# Substitutions in a minibinder against a putative restriction endonuclease domain-containing protein

The target was a bacterial putative restriction endonuclease domain-containing protein.

Target sequence: MGLADRYLPYYTVEERNKWQGDWELIEGIPYALASPSLEHQRIVKNLLVEINKYLENCDISECEVIPDVDYYISEDTVVRPDVIVVCGSLKEKITTTPKIIFEVVSPNSVRMDEHIKFELYEREGVKYYCLVYSIEDRKHIKIFHLENGKYRKVFETIDEIFEFSINSYKLLVDFSKIL

Starting binder sequence: SMNDVELELLEIFKQADGQFILQVKDIETGVEMGVFPPIKSDEEFDGLSDEDLKAKAREIVNFIEERYQ

This is the structural model for those sequences.
């Protein structure tokens, strides 16, 4: 236990829920949620449309694709991923570990998405973590798969089809429809 | 290491309990955090400049970012 631990600020999700402003909380530390750009929101919409269409067409009724919802991890950690695919019986609060998380990455969110959330989702057991880059004129997607407790990059694309394996299902996403 | 973080003060939110949360951006990383500086009253707050607020925030953010160093 060092001096930093004795002076580190620490807040709970219960406290965060009362604050003015829009905040994520990661191990007691508040992080601001930025207002999304039009480009960000188009990518989110495209993910929802394509994934929901696949889930319906294949009668995968136990899973949902959901945008911009609080994911409650613990007493001191709550995040709001851009898009999740979550399976099982859902309650008002999302406490079930999503199978897939997509984060739309901008220049200002690189450290949060590539480092802080990467490590968090790896530890929480999120099977697929997808970074959707909307930076400049070079857009692409990186897909990480959880293998033996560690993320490995298993795909990088601009416009190809990727097959996710979630529970007993395959979920195909055509990334030519997303960017 | 003793790396003083360079911060931009983006917004100040006064809470119902009288506390102030500062939305600050680490200029190097782009990460935006919320910090609660130890401010006891509206009168004290009114006497603080933006630079005073950033100084209070910098101390807190330095402790947080030591975790990642």
């Amino acid at each position: 236990m060092g001096l930093a631990d004795r002076y580190l600020p620490y807040y709970t999700v219960e406290e965060r829920n009362k604050w003015q402003g829009d905040w994520e909380l990661i191990e007691g530390i508040p992080y601001a949620l930025a207002s999304p750009s039009l480009e960000h929101q188009r990518i989110v919409k495209n993910l929802l449309v394509e994934i929901n269409k696949y889930l319906e067409n294949c009668d995968i009724s136990e899973c949902e694709v959901i945008p911009d919802v609080d994911y409650y991890i613990s007493e001191d950690t709550v995040v709001r991923p851009d898009v999740i695919v979550v399976c099982g019986s859902l309650k008002e609060k999302i406490t079930t570990t999503p199978k897939i998380i997509f984060e739309v990455v901008s220049p200002n969110s690189v450290r949060m998405d590539e480092h802080i959330k990467f490590e968090l989702y790896e530890r929480e057991g999120v099977k697929y973590y997808c970074l959707v880059y909307s930076i400049e004129d070079r857009k692409h997607i990186k897909i990480f798969h959880l293998e033996n407790g560690k993320y490995r990059k298993v795909f990088e694309t601009i416009d190809e089809i990727f097959e996710f394996s979630i529970n007993s299902y395959k979920l195909l996403v055509d990334f030519s429809k997303i960017l | 290491s003793m790396n003083d973080v360079e911060l931009e003060l983006l917004e100040i939110f006064k809470q119902a309990d009288g506390q102030f949360i500062l939305q600050v951006k680490d200029i190097e990383t782009g990460v935006e955090m919320g910090v609660f500086p130890p401010i006891k009253s509206d009168e004290e707050f009114d006497g603080l400049s933006d630079e005073d607020l950033k100084a209070k925030a910098r101390e807190i953010v330095n402790f947080i970012e030591e975790r990642y160093q």

All structures and changes in binding described here were computed, not measured.

## The second helix and the contacts around target Trp23 and Arg111

The first candidate, Asp52Glu, seemed not to matter for predicted binding. Binder position 52 lay in the second helix, where neither aspartate nor the longer glutamate made a steady contact with the target. The starting design remained the parent, the best design so far and the basis for the next comparison.

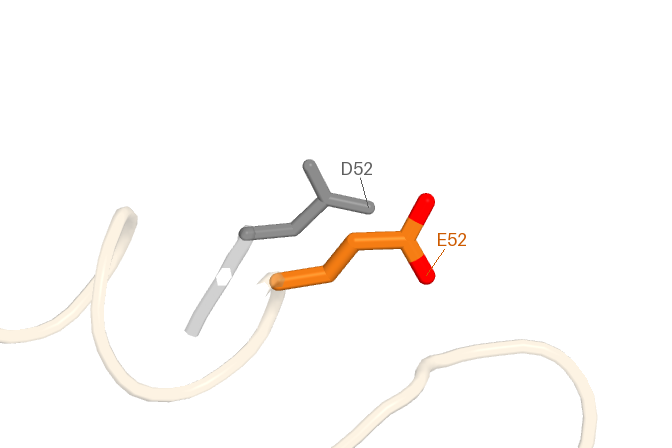
Asp52Glu, with no target residue near enough to be drawn; close-ups show the old side chain in gray, the new one in orange and target residues in blue. Dashes in these pictures mark polar contacts in a single prediction; some don't hold up in repeat predictions, and the text doesn't count them.

The Thr29Lys variant was predicted to be a far worse binder than the parent. Thr29, in a binder loop, had packed against target Arg111, whereas the variant could not be placed on the target with confidence. A long, positively charged lysine may have been repelled by the arginine.

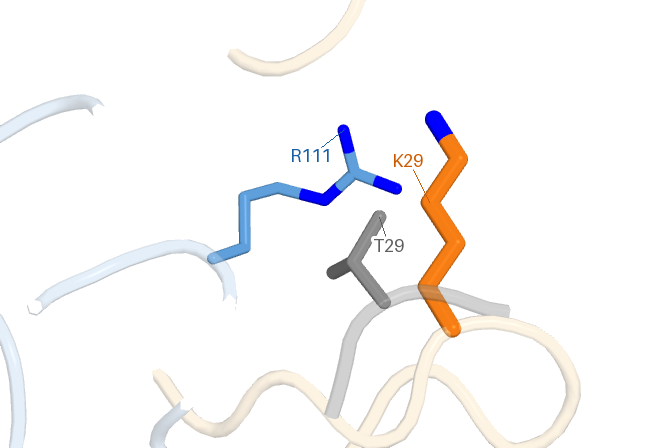
Thr29Lys beside target Arg111.

The Gln23Leu variant lost much of its predicted affinity. In the binder's second strand, Gln23 had rested against target Trp23 and Ala32, and no reliable complex was obtained with leucine. Although these neighbours are nonpolar, leucine branches closer to the backbone than glutamine and may have fitted the space poorly.

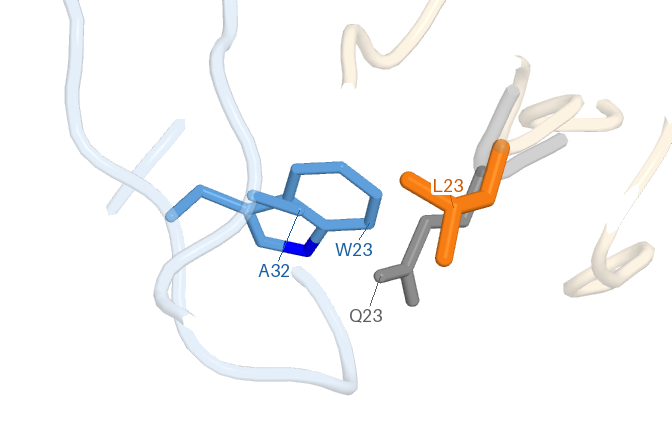
Gln23Leu with target Trp23 and Ala32.

The Phe13Gln candidate looked like a large step backward in the predictions. Phe13, in the binder's first strand, had covered target Gln20, Gly21 and Trp23, and its replacement left the binding mode uncertain. A flexible polar chain probably could not stand in for a flat ring on this surface.

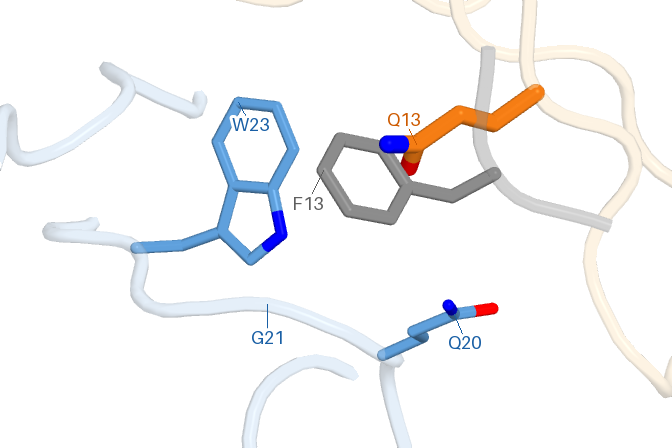
Phe13Gln with target Gln20, Gly21 and Trp23.

After Gln23Ala, the complex was expected to form more readily, and this candidate became the parent. Alanine still packed on target Trp23 but no longer on Ala32, and the hydrogen bond from binder Lys25 to target Asn108 also disappeared. The contacts alone did not explain the gain, although a small side chain may have relieved crowding.

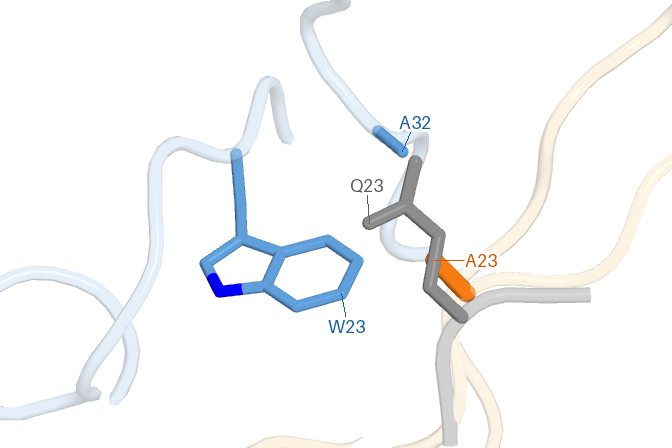
Gln23Ala with target Trp23 and Ala32.

## The strand pairing and its surroundings

With Glu32Tyr in place, the modelled binder appeared to underperform the parent. Position 32, in the binder's third strand, kept its backbone hydrogen bond with target Ala32. The tyrosine added packing on target Ala32, Ala34 and Asn108, and binder Lys25 regained its hydrogen bond to target Asn108. Additional contacts therefore did not guarantee a better design, and the cause of the decline was not evident.

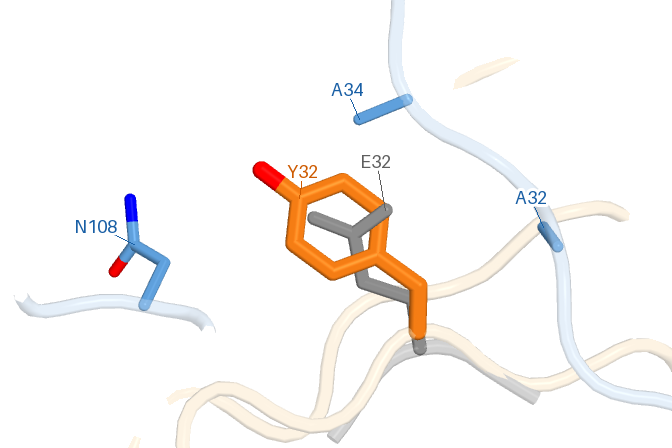
Glu32Tyr with target Ala32, Ala34 and Asn108.

Ala23Phe seemed to hurt predicted binding severely. The binder's alanine had sat against target Trp23, but the phenylalanine variant had no dependable placement. Together with the leucine result, this suggested that the site had little room for a bulky hydrophobic group.

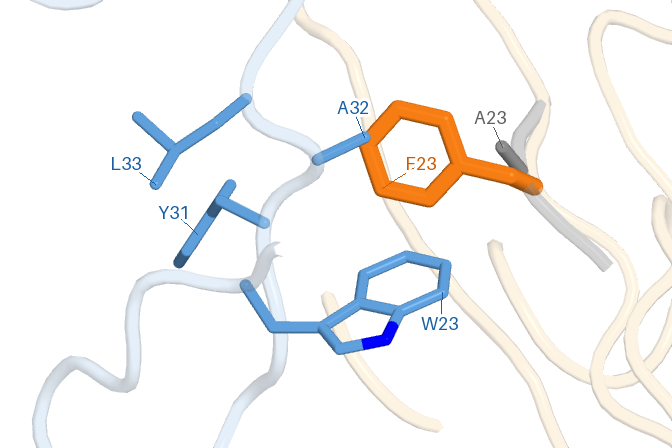
Ala23Phe laid onto the parent's pose, with target Trp23, Tyr31, Ala32 and Leu33.

Against this target, the Gly30Tyr variant was computed to be a much poorer binder than the parent. Gly30, in the binder's third strand, had only grazed target Asn108, and the variant gave no convincing complex. The ring may have crowded the interface, or the binder may have needed a backbone conformation that favors glycine.

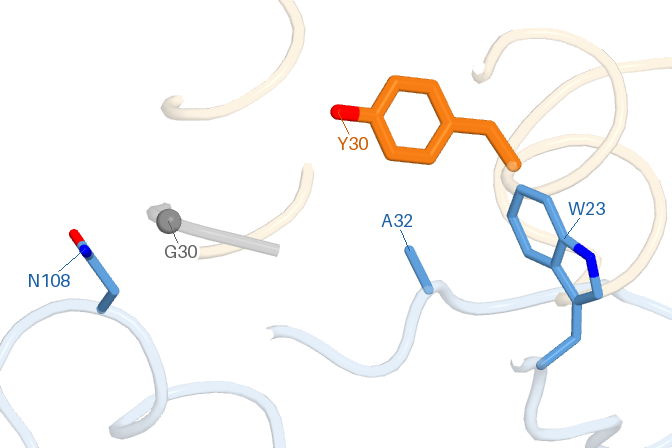
Gly30Tyr superimposed on the parent's pose, with target Trp23, Ala32 and Asn108.

## The aromatic surface from target Trp19 to Tyr31

The Phe13His variant kept roughly the parent's predicted affinity and was not carried forward. Histidine lay against target Gln20, Gly21 and Trp23, as phenylalanine had. Because this polar ring was tolerated where glutamine was not, a flat aromatic shape probably mattered more than hydrophobicity.

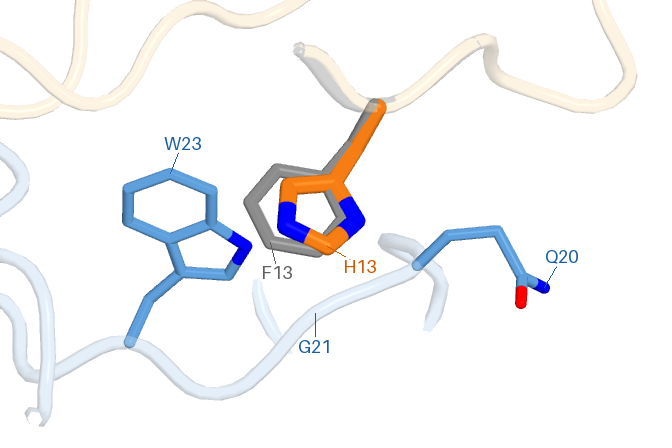
Phe13His with target Gln20, Gly21 and Trp23.

The candidate combining Lys14Thr, Ile21Asn and Phe36Glu looked like a major setback for predicted binding. In the parent, first-strand Lys14 had merely brushed target Gln20, while second-strand Ile21 packed on target Trp19 and Trp23, and loop residue Phe36 on target Tyr11 and Trp19. The variant could not be positioned reliably. Loss of nonpolar cover over these target rings was a plausible cause, but no single substitution could be blamed.

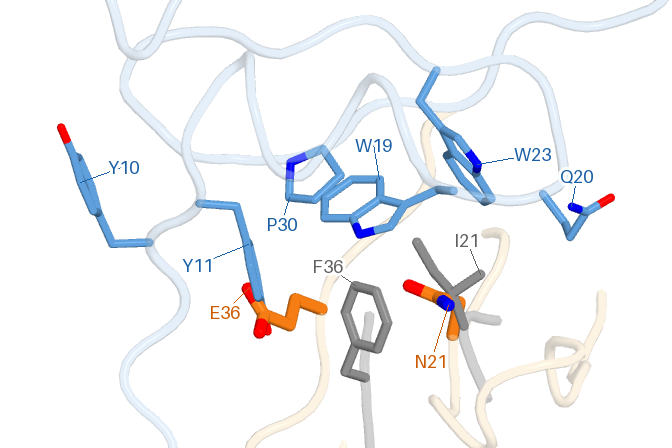
Ile21Asn and Phe36Glu laid onto the parent's pose, with target residues including Tyr11, Trp19 and Trp23.

With Val31Ile, the complex was predicted to form about as readily as before, and the parent kept valine. Either side chain packed on target Tyr31 and Arg111 from the binder's third strand. The site apparently accepted a slightly larger β-branched residue without benefiting from it.

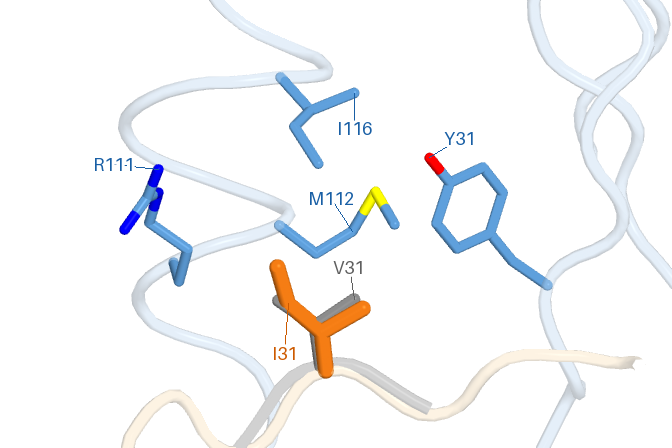
Val31Ile with target Tyr31, Arg111, Met112 and Ile116.

Carrying Gln15Asn, Glu59Tyr and Arg67Val, the modelled binder fell far short of the parent. Binder Gln15, in the first strand, had packed on target Trp19 and Gln20 and hydrogen-bonded to the Gln20 backbone. In the binder's second helix, Glu59 had no steady partner and Arg67 lightly touched target Ile29. No trustworthy arrangement emerged for the variant. Asparagine may have been too short to keep the hydrogen bond, although its effect was not isolated.

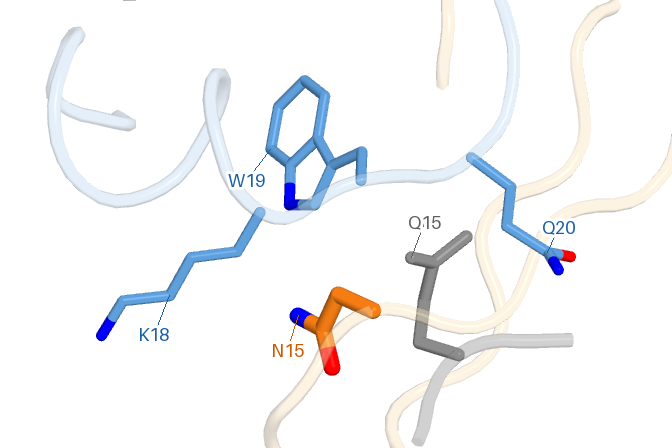
Gln15Asn with target Lys18, Trp19 and Gln20.

Met33Tyr seemed to help predicted binding and joined Gln23Ala in the parent. In the binder's third strand, methionine had packed on target Tyr31; tyrosine kept that contact and also reached target Ile29. Elsewhere, binder Phe63 lost its packing on target Leu8. A broad, rigid ring may have covered the target strand better than the flexible methionine.

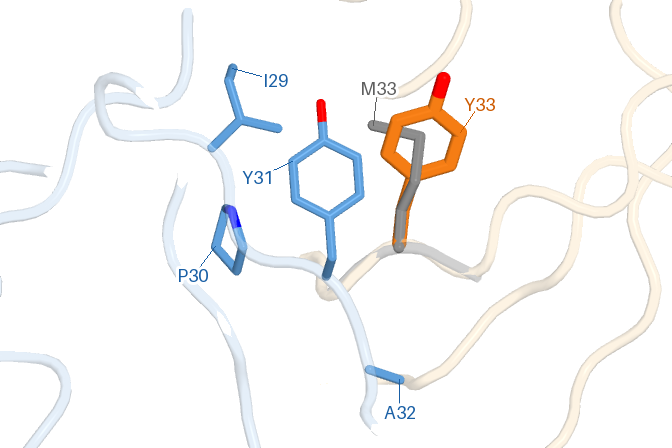
Met33Tyr with target Ile29, Pro30, Tyr31 and Ala32.

The Gln15Ser variant was predicted to be a worse binder than this new parent. Serine only skimmed target Gln20, giving up the packing on target Trp19 and the hydrogen bond to the Gln20 backbone. Binder Tyr33 also lost its contact with target Ile29. The result suggested that position 15 needed reach as well as polarity.

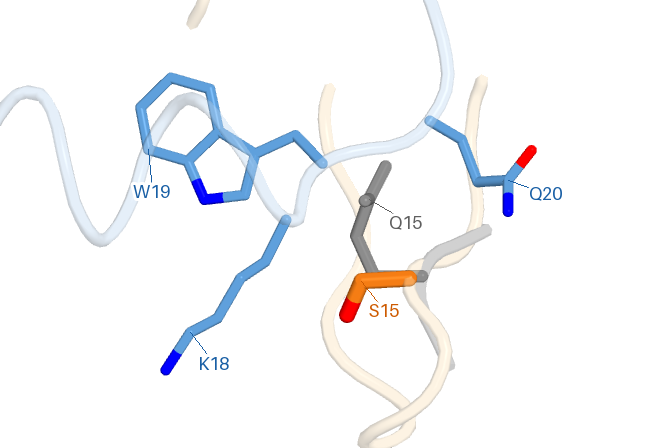
Gln15Ser with target Lys18, Trp19 and Gln20.

## The target tryptophans and the flanking contacts

The variant with Phe13Trp, Ala23Trp and Thr29Asp suffered a large loss of predicted affinity. Binder Trp13 still covered target Gln20, Gly21 and Trp23, and binder Asp29 still packed on target Arg111. The tryptophan at binder position 23 touched target Ala32 and Ala34 in addition to target Trp23, while binder Gln15 lost its packing on target Gln20. Strain from bulk at position 23 would agree with the earlier candidates, but the three effects could not be separated.

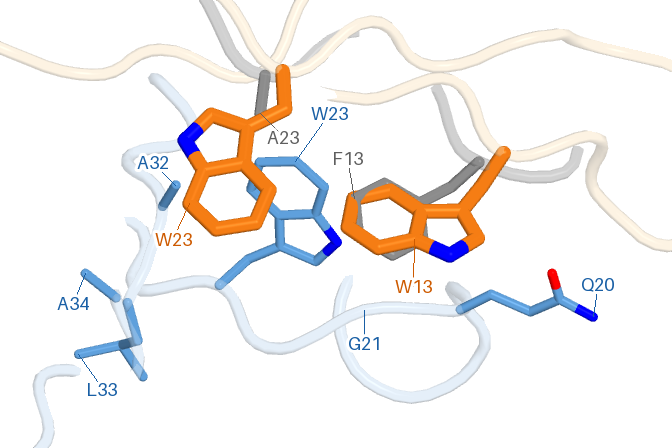
Phe13Trp and Ala23Trp with target Gln20, Gly21, Trp23, Ala32, Leu33 and Ala34.

In the predictions, the combination of Phe13Met, Phe36Arg and Arg67Trp looked like a long step backward. In the parent, Phe13 had lain on target Gln20, Gly21 and Trp23, Phe36 on target Tyr11 and Trp19, and Arg67 on target Leu8. The variant's position on the target was left unresolved. Removing both phenylalanine rings may have undermined the packing, although the helix substitution could also have contributed.

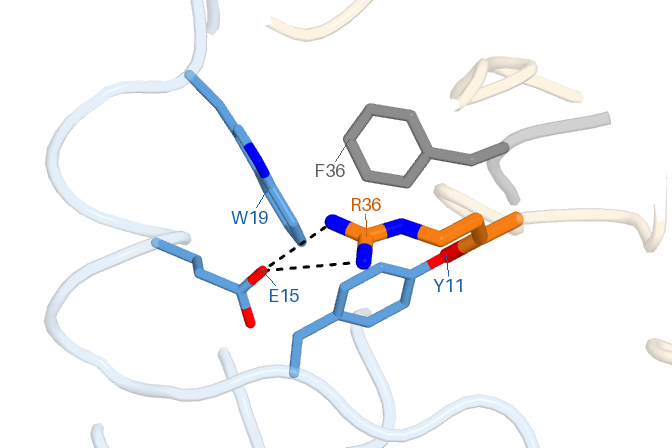
Phe36Arg with target Tyr11, Glu15 and Trp19.

After Ile21Phe, the complex was expected to form far less readily. Phenylalanine retained the isoleucine's contacts with target Trp19 and Trp23 and added target Pro30, so no lost contact accounted for the result. The larger ring may have been difficult to accommodate beside the tryptophans.

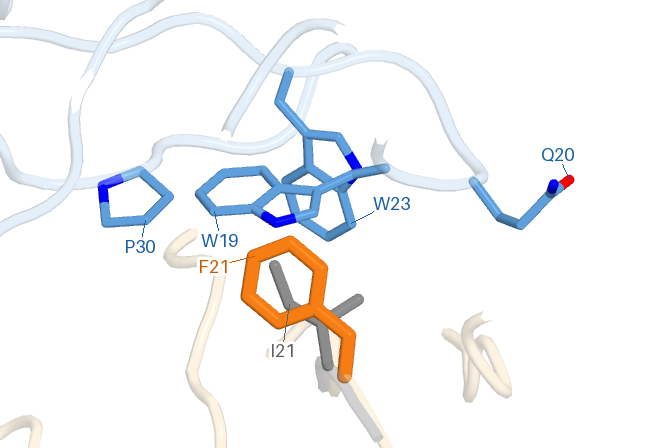
Ile21Phe with target Trp19, Gln20, Trp23 and Pro30.

With Ile21Gln, Glu32Gln and Phe63Leu in place, the binder was predicted to outbind the parent, and all three substitutions were retained. Binder Gln21 packed on target Trp19 and Trp23 as isoleucine had, and binder Gln32 preserved the backbone hydrogen bond with target Ala32. In the binder's second helix, Phe63 had packed on target Tyr7, whereas Leu63 made only glancing contact with target Ala4, Tyr7 and Leu8. Binder Tyr33 no longer packed on target Ile29. These contacts did not explain the gain; flexibility at position 21, removal of charge at 32 or reduced bulk at 63 could each have contributed.

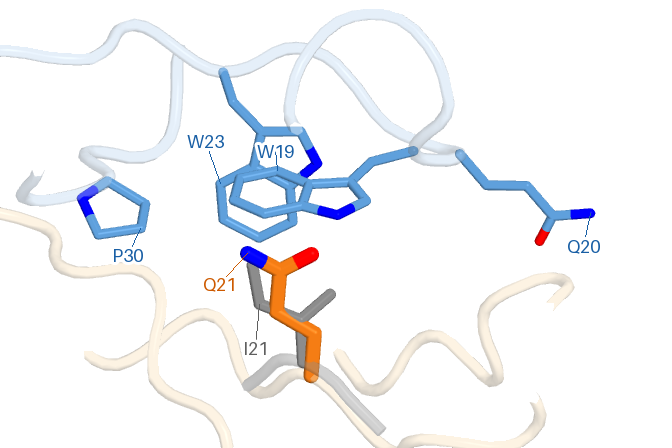
Ile21Gln with target Trp19, Gln20, Trp23 and Pro30.

## The whole interface

The best design carried Ile21Gln, Gln23Ala, Glu32Gln, Met33Tyr and Phe63Leu. It was predicted to bind far better than the starting design, and its interface was modelled with confidence.

Final binder sequence: SMNDVELELLEIFKQADGQFQLAVKDIETGVQYGVFPPIKSDEEFDGLSDEDLKAKAREIVNLIEERYQ

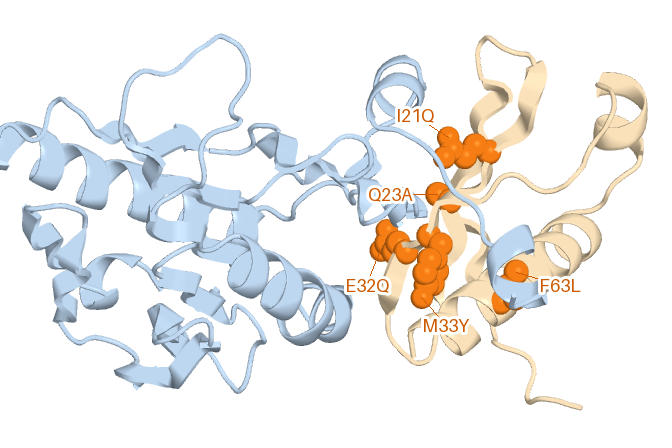
The final complex, with the target in pale blue, the binder in pale orange and the side chains that differ from the start as orange spheres.

The predictions favored a binder whose third strand paired with the target, through backbone hydrogen bonds from binder Gln32 to target Ala32 and from binder Gly34 to target Pro30. Beside this pairing, they favored tyrosine at binder position 33 against target Tyr31, valine or isoleucine at 31 against target Tyr31 and Arg111, and threonine at 29 next to that arginine.

Around target Trp19 and Trp23, the favored binder had a modest aromatic ring at 13 (phenylalanine or histidine), a glutamine at 15 long enough to reach the target backbone, and a small alanine at 23. Position 21 accepted isoleucine or, alongside two other substitutions, glutamine. Binder Phe36 covered target Tyr11 and Trp19, although it was never replaced on its own.

The second helix and the end of the binder chain completed the modelled interface: Ile60 and Ile64 packed on target Pro9, Ile64 and Tyr68 packed on target Ile29, and Gln69 hydrogen-bonded to target Arg111. Binder Arg67 rested on target Leu8 and formed a salt bridge with target Asp5. The individual value of these contacts was not tested.

The predictions disfavored bulky hydrophobic residues at binder position 23, phenylalanine at 21, tyrosine at 30 or 32, lysine at 29, loss of the ring at 13 and a shortened side chain at 15. Overall, they favored side chains matched in size and shape to each site over those that simply touched more of the target.